The starting design is an 84-residue minibinder that lays two helices, joined by a short loop, across a surface made mostly of strands on its target, a SET domain-containing protein from Nocardia.

Target sequence: MSYTNFEIVTEELLPGGEKGLIAKTAIAAGTLIGIFDGEIQQFALDDGTFIDTDMHKYTVQMYRTGDVLYGLVGHPPEALSGIDLINHSCTPNLTVRDRVIVVSDRSITAGDRLTIDYRAWDFVPEGRACWCTNGACVI

Starting design: MSDAMLRLMTRLLYRLAKALVALSDAEVALRLYRRMARAVEFIFEAYKRSGGELSPRAERRLKRFLRREHREIMEEVRRAKAAQ

A model of the two together, with the target as the first chain:
């Protein structure tokens, strides 16, 4: 299931075999591309740290009160689709607002690859070198 | 918070998000998503004030509130879709 506007974007297999998202049509700046989905779950915290889990890596914080966090937990790798497949760029053409709402940051030409800056998203990086800056940053 | 409430929140946010992606105007979608997010946040606050659990009657009242907010927001989505 995808919260992706497939009228204006499409999934593509990119050179090198990795999946990505491409503009299907021209896209005006400020256009809604999609909304990340997930399951709302409750987590226990100890002094601000997730107890007994790495789930913070897959969770967008929605609300926190003391030692309890309510988070939006993303999909496992095999269920990824649509905007889940957006690749990283240090000079992206998309931005994520309110942690989950993907919006175009500029006018986009049909056929352009769609990207976000993974470091600007409330998401723990994998520790991989950024391909778009020849390893100048880590994502 | 009860599993039933978490599942309801998940389902209603899912339905809203799916409907919102058909809107091309991100500002309208952001405004409507934020309305629903505020309703969900109100529920979080209610459980916080009650120590994490509510009586069955209080929970039913909050579920009714959340469903009403969702219905009103979905009507706004339909109007926005018709205008584009």
């Amino acid at each position: 299931m995808s919260y992706t506007n497939f009228e204006i974007v499409t999934e593509e297999l990119l050179p090198g075999g990795e999946k990505g998202l491409i503009a299907k049509t021209a896209i005006a700046a400020g256009t809604l591309i999609g909304i990340f989905d997930g399951e709302i779950q409750q987590f226990a915290l100890d002094d601000g740290t997730f107890i007994d889990t790495d789930m913070h890596k897959y969770t967008v914080q929605m609300y926190r009160t003391g030692d309890v966090l309510y988070g939006l937990v993303g999909h496992p790798p095999e269920a990824l689709s649509g905007i889940d497949l957006i690749n990283h760029s240090c000079t992206p053409n998309l931005t994520v607002r309110d942690r989950v709402i993907v919006v175009s940051d500029r006018s986009i030409t049909a056929g352009d690859r769609l990207t976000i800056d993974y470091r600007a998203w409330d998401f723990v990086p994998e520790g991989r070198a950024c391909w778009c800056t020849n390893g100048a940053c880590v994502i | 918070m009860s599993d039933a409430m978490l599942r309801l929140m998940t389902r209603l946010l899912y339905r809203l998000a799916k409907a919102l992606v058909a809107l091309s105007d991100a500002e309208v979608a952001l405004r409507l998503y934020r309305r629903m997010a505020r309703a969900v946040e109100f529920i979080f606050e209610a459980y916080k004030r009650s120590g994490g659990e509510l009586s069955p009657r209080a929970e039913r009242r909050l579920k009714r509130f959340l469903r009403r907010e969702h219905r009103e927001i979905m009507e706004e989505v339909r109007r926005a879709k018709a205008a584009q």

Helix 1 runs past the target's Y3, I35 and I40, while helix 2 covers its R97, D98, V100 and I101 and continues to Y63. All structures and outcomes here are computed, so each verdict reflects a prediction and not a laboratory measurement. Each trial makes one swap in the template, meaning the best binder so far.

Trial 1. Binder S24, in the loop between the helices, grazes target L32. What does S24G do?

Result: The variant ranks far worse, and no reliable bound arrangement is predicted. Glycine may loosen the turn that positions the two helices.

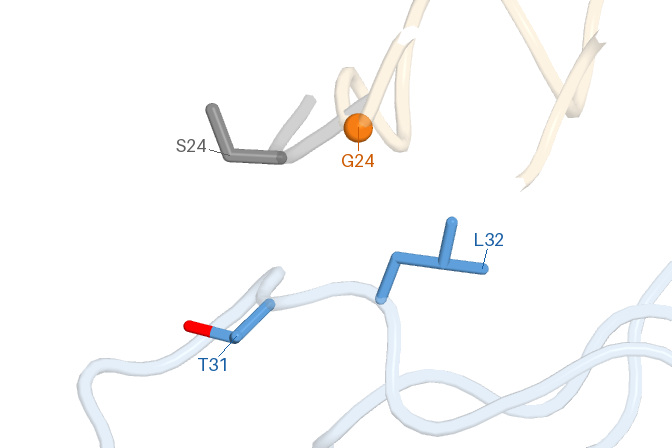
S24G near target T31 and L32, with the old side chain in gray, the new one in orange and target residues in blue. Only one of the repeated predictions is pictured each time, with dashes for its possible hydrogen bonds; the discussion ignores those that don't recur across predictions.

Trial 2. On helix 2, E27 forms a salt bridge with target R97. What follows when E27K reverses its charge?

Result: The modelled interaction gets stronger, and E27K joins the template. K27 has no steady partner on the target, but farther along the helix F44 gains contact with target M62. The helix may settle a little differently, though the contacts do not clearly explain why giving up the salt bridge helps.

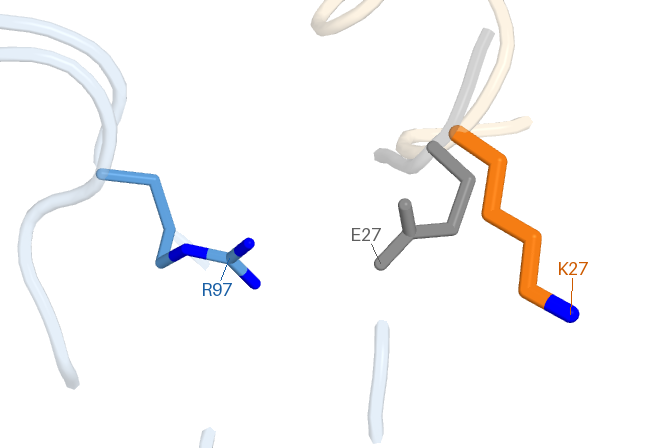
E27K beside target R97.

Trial 3. A29, on helix 2, makes only light contact with target L32. How does the much larger side chain of A29Y fare?

Result: It ranks far below the template, with no dependable placement on the target. There is probably too little room here for an aromatic ring.

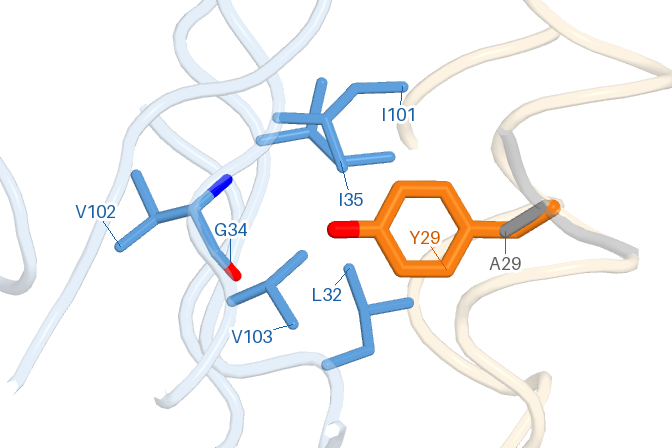
A29Y overlaid on the template's pose, among target L32, I35, I101 and V103.

Trial 4. The binder's first residue, M1, rests against target Y70. What is the effect of M1T?

Result: The modelled interaction is much weaker, and the binder's position becomes uncertain. Short, branched threonine may be unable to reach the ring as methionine does.

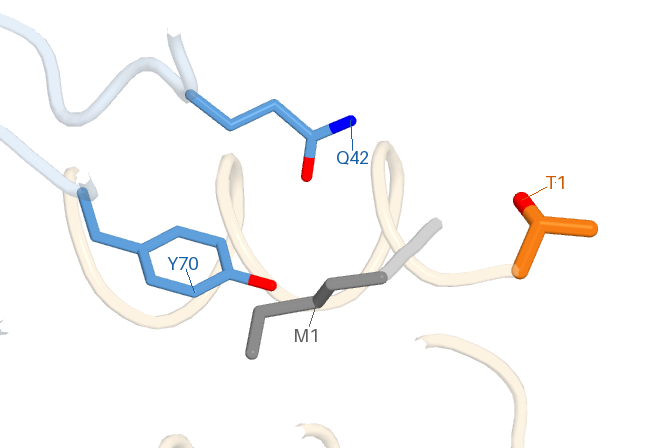
M1T overlaid on the template's pose, with target Q42 and Y70.

Trial 5. L23, in the binder's connecting loop, brushes target L32. What happens with L23W?

Result: The ranking falls sharply, and the prediction settles on no clear complex. So slight a contact explains little, but tryptophan's bulk may disturb the loop itself.

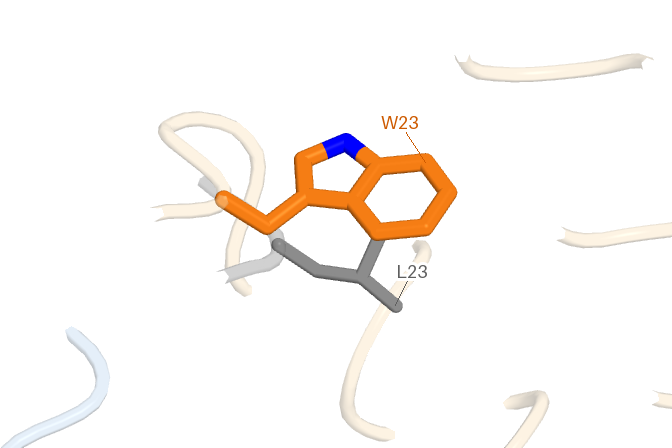
L23W, with no target residue near enough to be drawn.

Trial 6. T10, on helix 1, lies against target E39 and hydrogen-bonds to the backbone of target I40. How does T10D compare?

Result: It ranks far worse and has no trustworthy pose. Aspartate lacks the hydroxyl that probably donates the hydrogen bond, and it brings a negative charge close to the target's acidic D37 and E39.

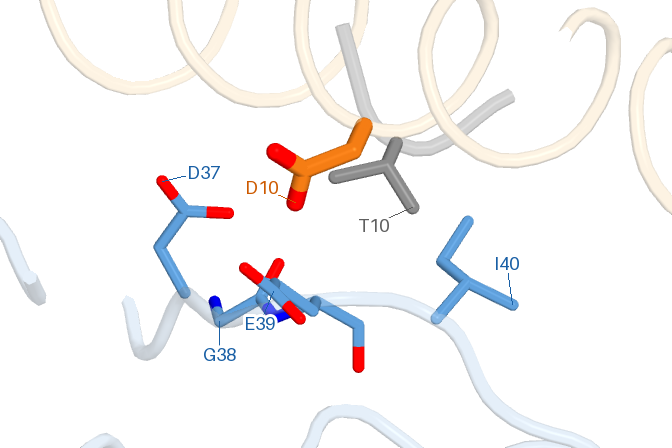
T10D beside target D37, G38, E39 and I40.

Trial 7. T10Y replaces the same threonine, at target E39 and I40, with a ring that also bears a hydroxyl. What comes of it?

Result: The modelled interaction weakens greatly, again without a reliable pose. Tyrosine holds its hydroxyl much farther from the helix, so the two swaps together suggest a need for a small hydrogen-bond donor.

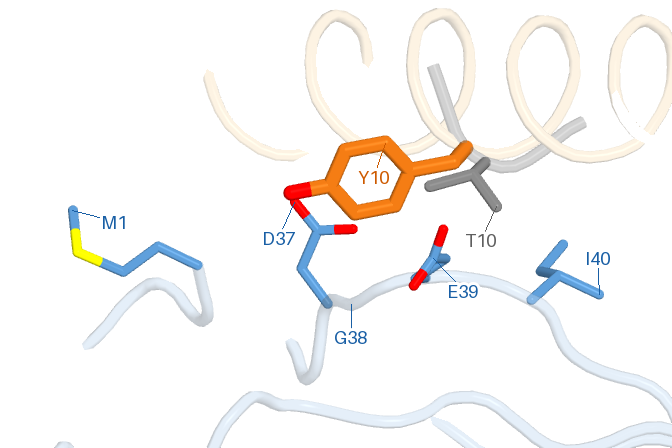
T10Y with the target stretch from D37 to I40.

Trial 8. M1G removes the binder side chain that rests on target Y70. How does the design respond?

Result: It drops far below the template and cannot be placed with confidence. As with threonine, the likely cost is the loss of methionine's long nonpolar reach, although one contact at a chain end hardly explains so large an effect.

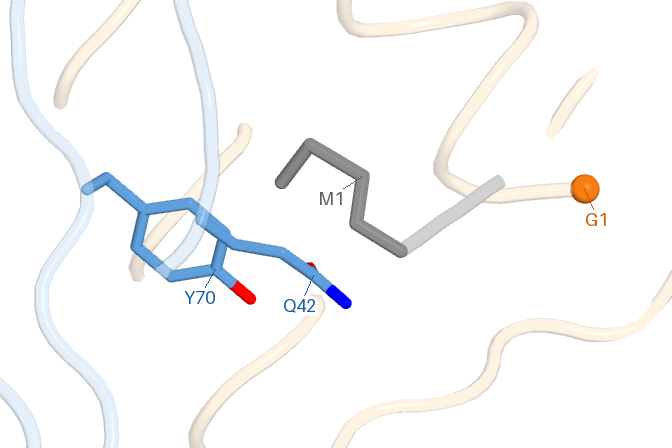
M1G overlaid on the template's pose, near target Q42 and Y70.

Trial 9. Y14, on helix 1, leans on target Y3. What does Y14R change?

Result: The variant ranks far better, and Y14R is carried forward alongside E27K. R14 lies against target D37 and forms a salt bridge with it. Elsewhere, binder V21 gains contact with target T4, and binder K48 with target Y63. A polar partner for the acidic D37 seems to suit this spot better than a ring against Y3.

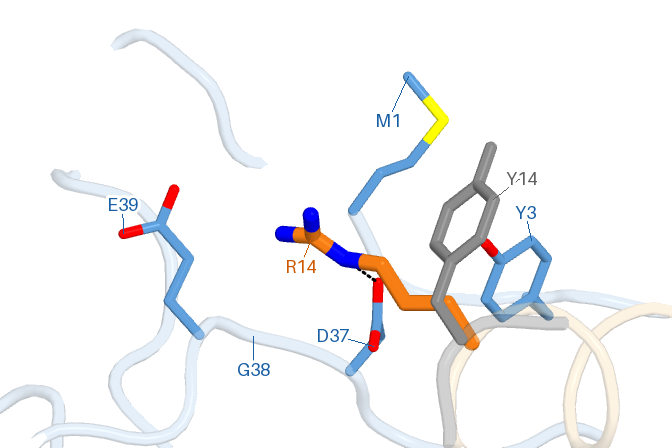
Y14R among target Y3, D37, G38 and E39.

Trial 10. Y33, on helix 2, covers target V100 and I101. Where does Y33I rank?

Result: Far lower, with no convincing bound arrangement. Isoleucine is nonpolar like those target residues, but it is probably too short to cover them as the broad ring does.

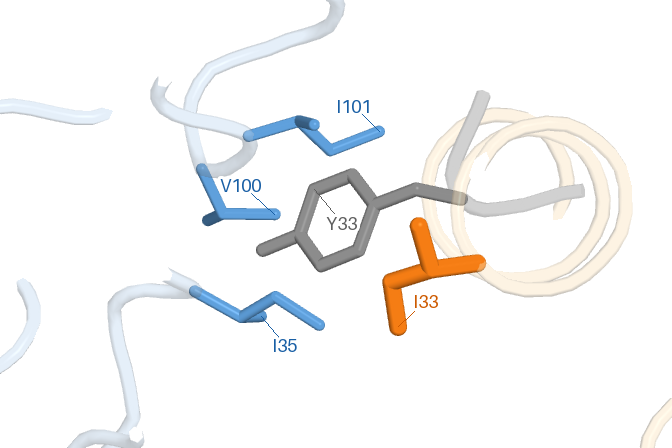
Y33I with target I35, V100 and I101.

Trial 11. One step along helix 2, R34 presses against target D98 and makes a salt bridge with it. What does R34Y bring?

Result: The modelled interaction gets much weaker. Y34 still touches D98, but the salt bridge is gone, as are the contacts of binder F44 with target M62 and binder K48 with target Y63. The charge pair appears to help hold the whole helix in place.

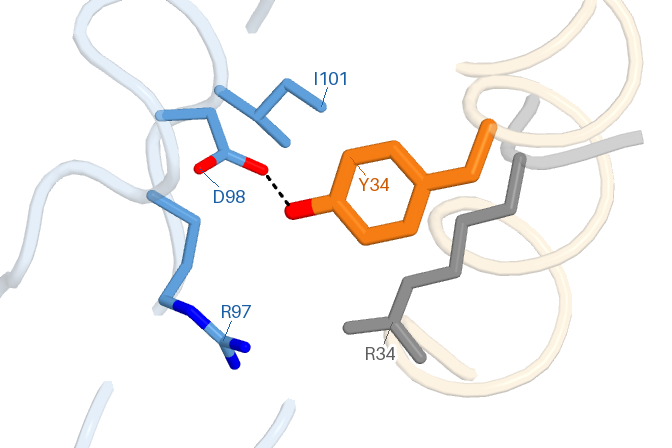
R34Y beside target R97, D98 and I101.

Trial 12. L30, on helix 2, sits against target R97 and I101. How does L30Y turn out?

Result: It ranks worse, even though Y30 keeps both contacts and adds target D98. The contacts alone do not account for this, but the ring may crowd the spot where binder R34 meets D98.

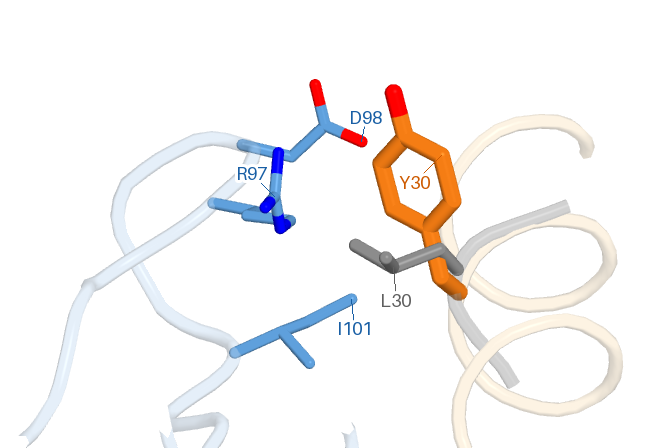
L30Y next to target R97, D98 and I101.

Trial 13. Near the end of helix 1, V21 nestles among target Y3, T4, N5 and G34. What happens when V21A trims it?

Result: The modelled interaction weakens. A21 reaches only Y3, which suggests that valine's two methyl groups usefully fill this hollow.

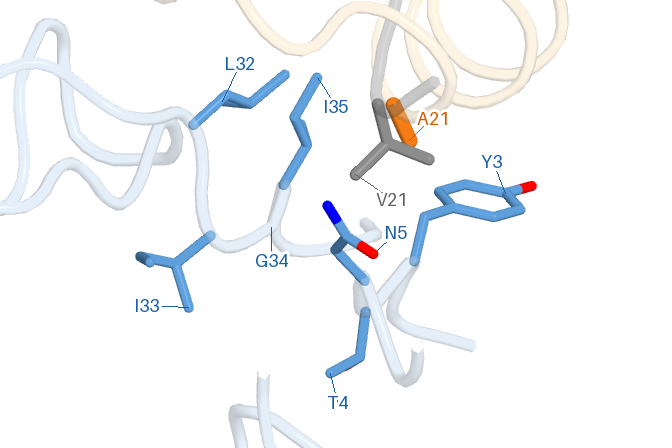
V21A among target Y3, T4, N5 and G34.

Trial 14. F44, on helix 2, meets target M62, Y63 and Y70. What does the larger ring of F44W do?

Result: This swap ranks below the template. W44 keeps all three partners and binder R14 gains contact with target Y3, but binder E41 and K48 both lose touch with target Y63. The extra bulk may nudge these neighbours away.

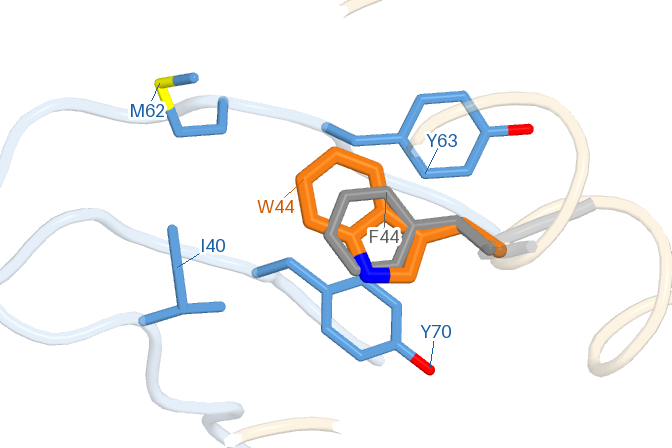
F44W with target I40, M62, Y63 and Y70.

Trial 15. Binder R14 lies against target D37 in a salt bridge. How does R14I fare?

Result: The design ranks far worse. I14 only skims target Y3, D37 and G38, and binder L6, F44 and K48 lose their contacts with target Q42, M62 and Y63, respectively. The likely cause is that isoleucine offers D37 neither a charge nor a hydrogen bond.

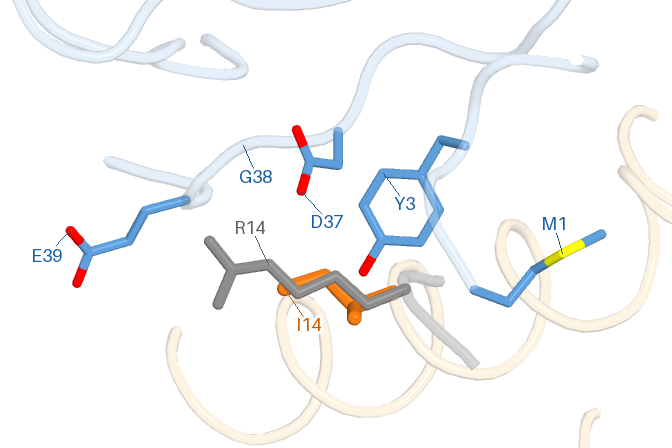
R14I near target Y3, D37 and G38.

Trial 16. L20, on helix 1, rests on target I35. What is the effect of L20E?

Result: The modelled interaction is far weaker, and no dependable pose emerges. Burying a charged carboxylate against a nonpolar side chain is probably too costly.

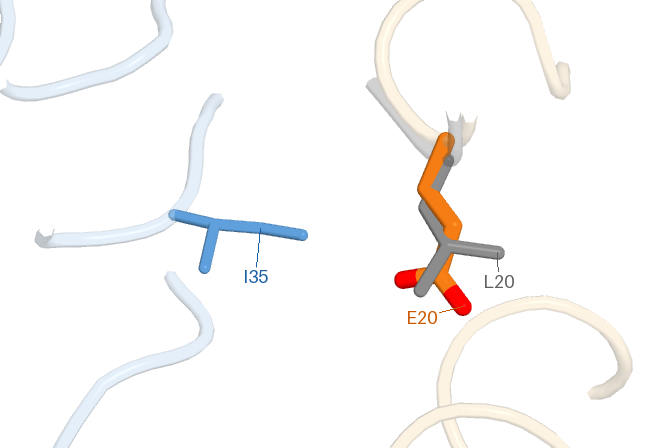
L20E overlaid on the template's pose, beside target I35.

Trial 17. Y33V puts a small branched side chain where the binder's tyrosine covers target V100 and I101. How does it compare?

Result: It ranks far behind the template. V33 touches I101 but misses V100, while binder L6 loses target Q42 and binder V21 loses target G34. Like isoleucine, valine seems too short for this patch, and both are branched near the backbone in a way that may sit poorly in the helix.

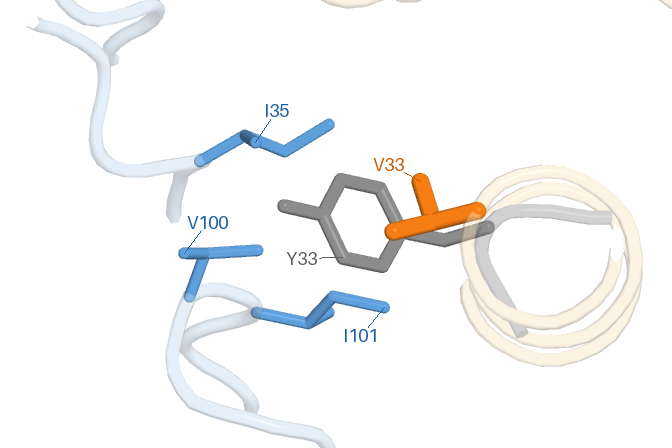
Y33V next to target I35, V100 and I101.

Trial 18. L13, on helix 1, contacts target I40. What follows from L13Y?

Result: The modelled interaction gets stronger, so L13Y enters the template. Y13 keeps I40 and also reaches target M62, and binder M9 now meets I40 too. The longer ring probably fills space that leucine leaves open.

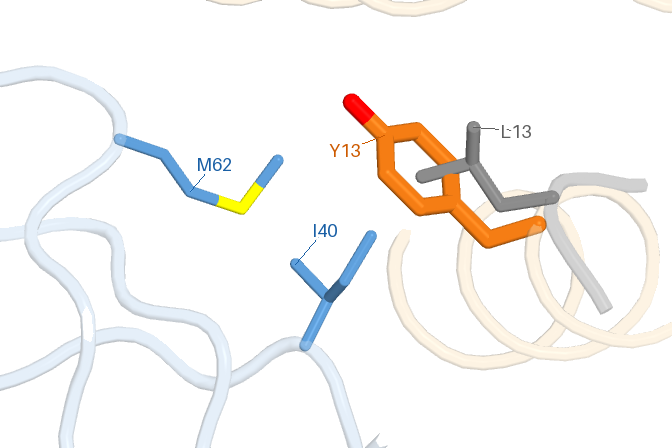
L13Y with target I40 and M62.

Trial 19. In this template, binder R14 has its salt bridge to target D37 and a hydrogen bond to the backbone of target G38. What does R14S do?

Result: The ranking is essentially unchanged, and the template keeps R14. S14 hydrogen-bonds to D37. Set beside the poorer showing of tyrosine and isoleucine, this suggests that a polar bond to D37 matters more than positive charge, although only serine is tried with Y13 present.

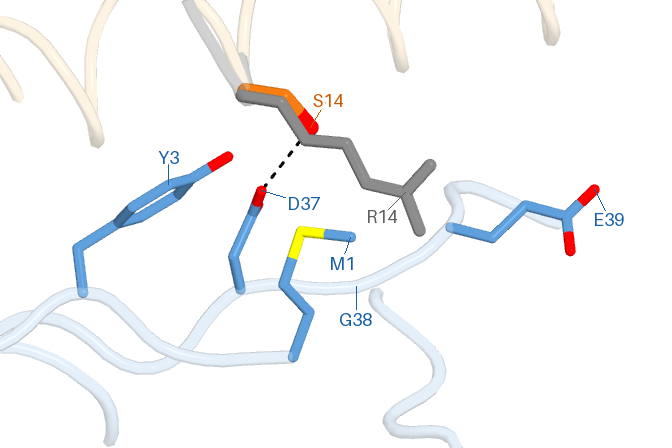
R14S beside target Y3, D37, G38 and E39.

The best design overall carries L13Y, Y14R and E27K. It ranks far better than the starting design, and its interface is predicted with confidence.

Final design: MSDAMLRLMTRLYRRLAKALVALSDAKVALRLYRRMARAVEFIFEAYKRSGGELSPRAERRLKRFLRREHREIMEEVRRAKAAQ

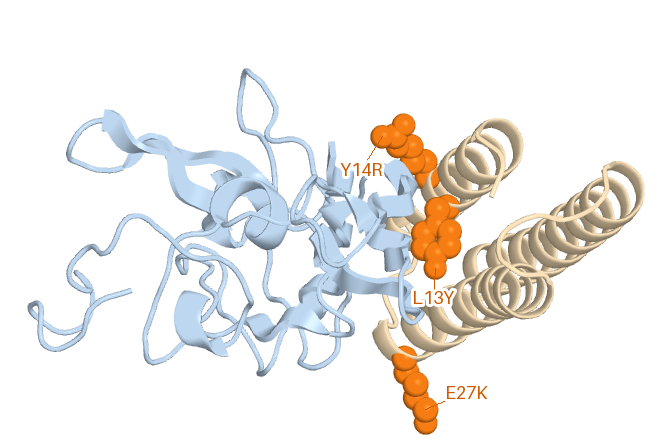
The whole final complex, with the target in pale blue, the binder in pale orange and the side chains of L13Y, Y14R and E27K as orange spheres.

On helix 1, the predictions favor a small hydrogen-bond donor at position 10 for the backbone of target I40, and tyrosine at 13 to span target I40 and M62. Position 14 does best with a side chain that bonds to target D37, either arginine or serine. Nonpolar L20 suits target I35, and V21 fills the space by target Y3 better than alanine.

On helix 2, they favor leucine at 30 against target R97 and I101, a broad ring at 33 over target V100 and I101, arginine at 34 for target D98, and phenylalanine at 44 among target M62, Y63 and Y70. Lysine is preferred to glutamate at 27, despite having no steady target contact. Outside the helices, the binder's M1, L23 and S24 are best kept.

The changes to avoid, as modelled, are acidic side chains at binder positions 10 and 20, larger aromatic ones at 10, 23, 29, 30 and 44, shorter ones at 1, 21 and 33, glycine at 24, and swaps that leave target D37 or D98 without a polar bond to the binder.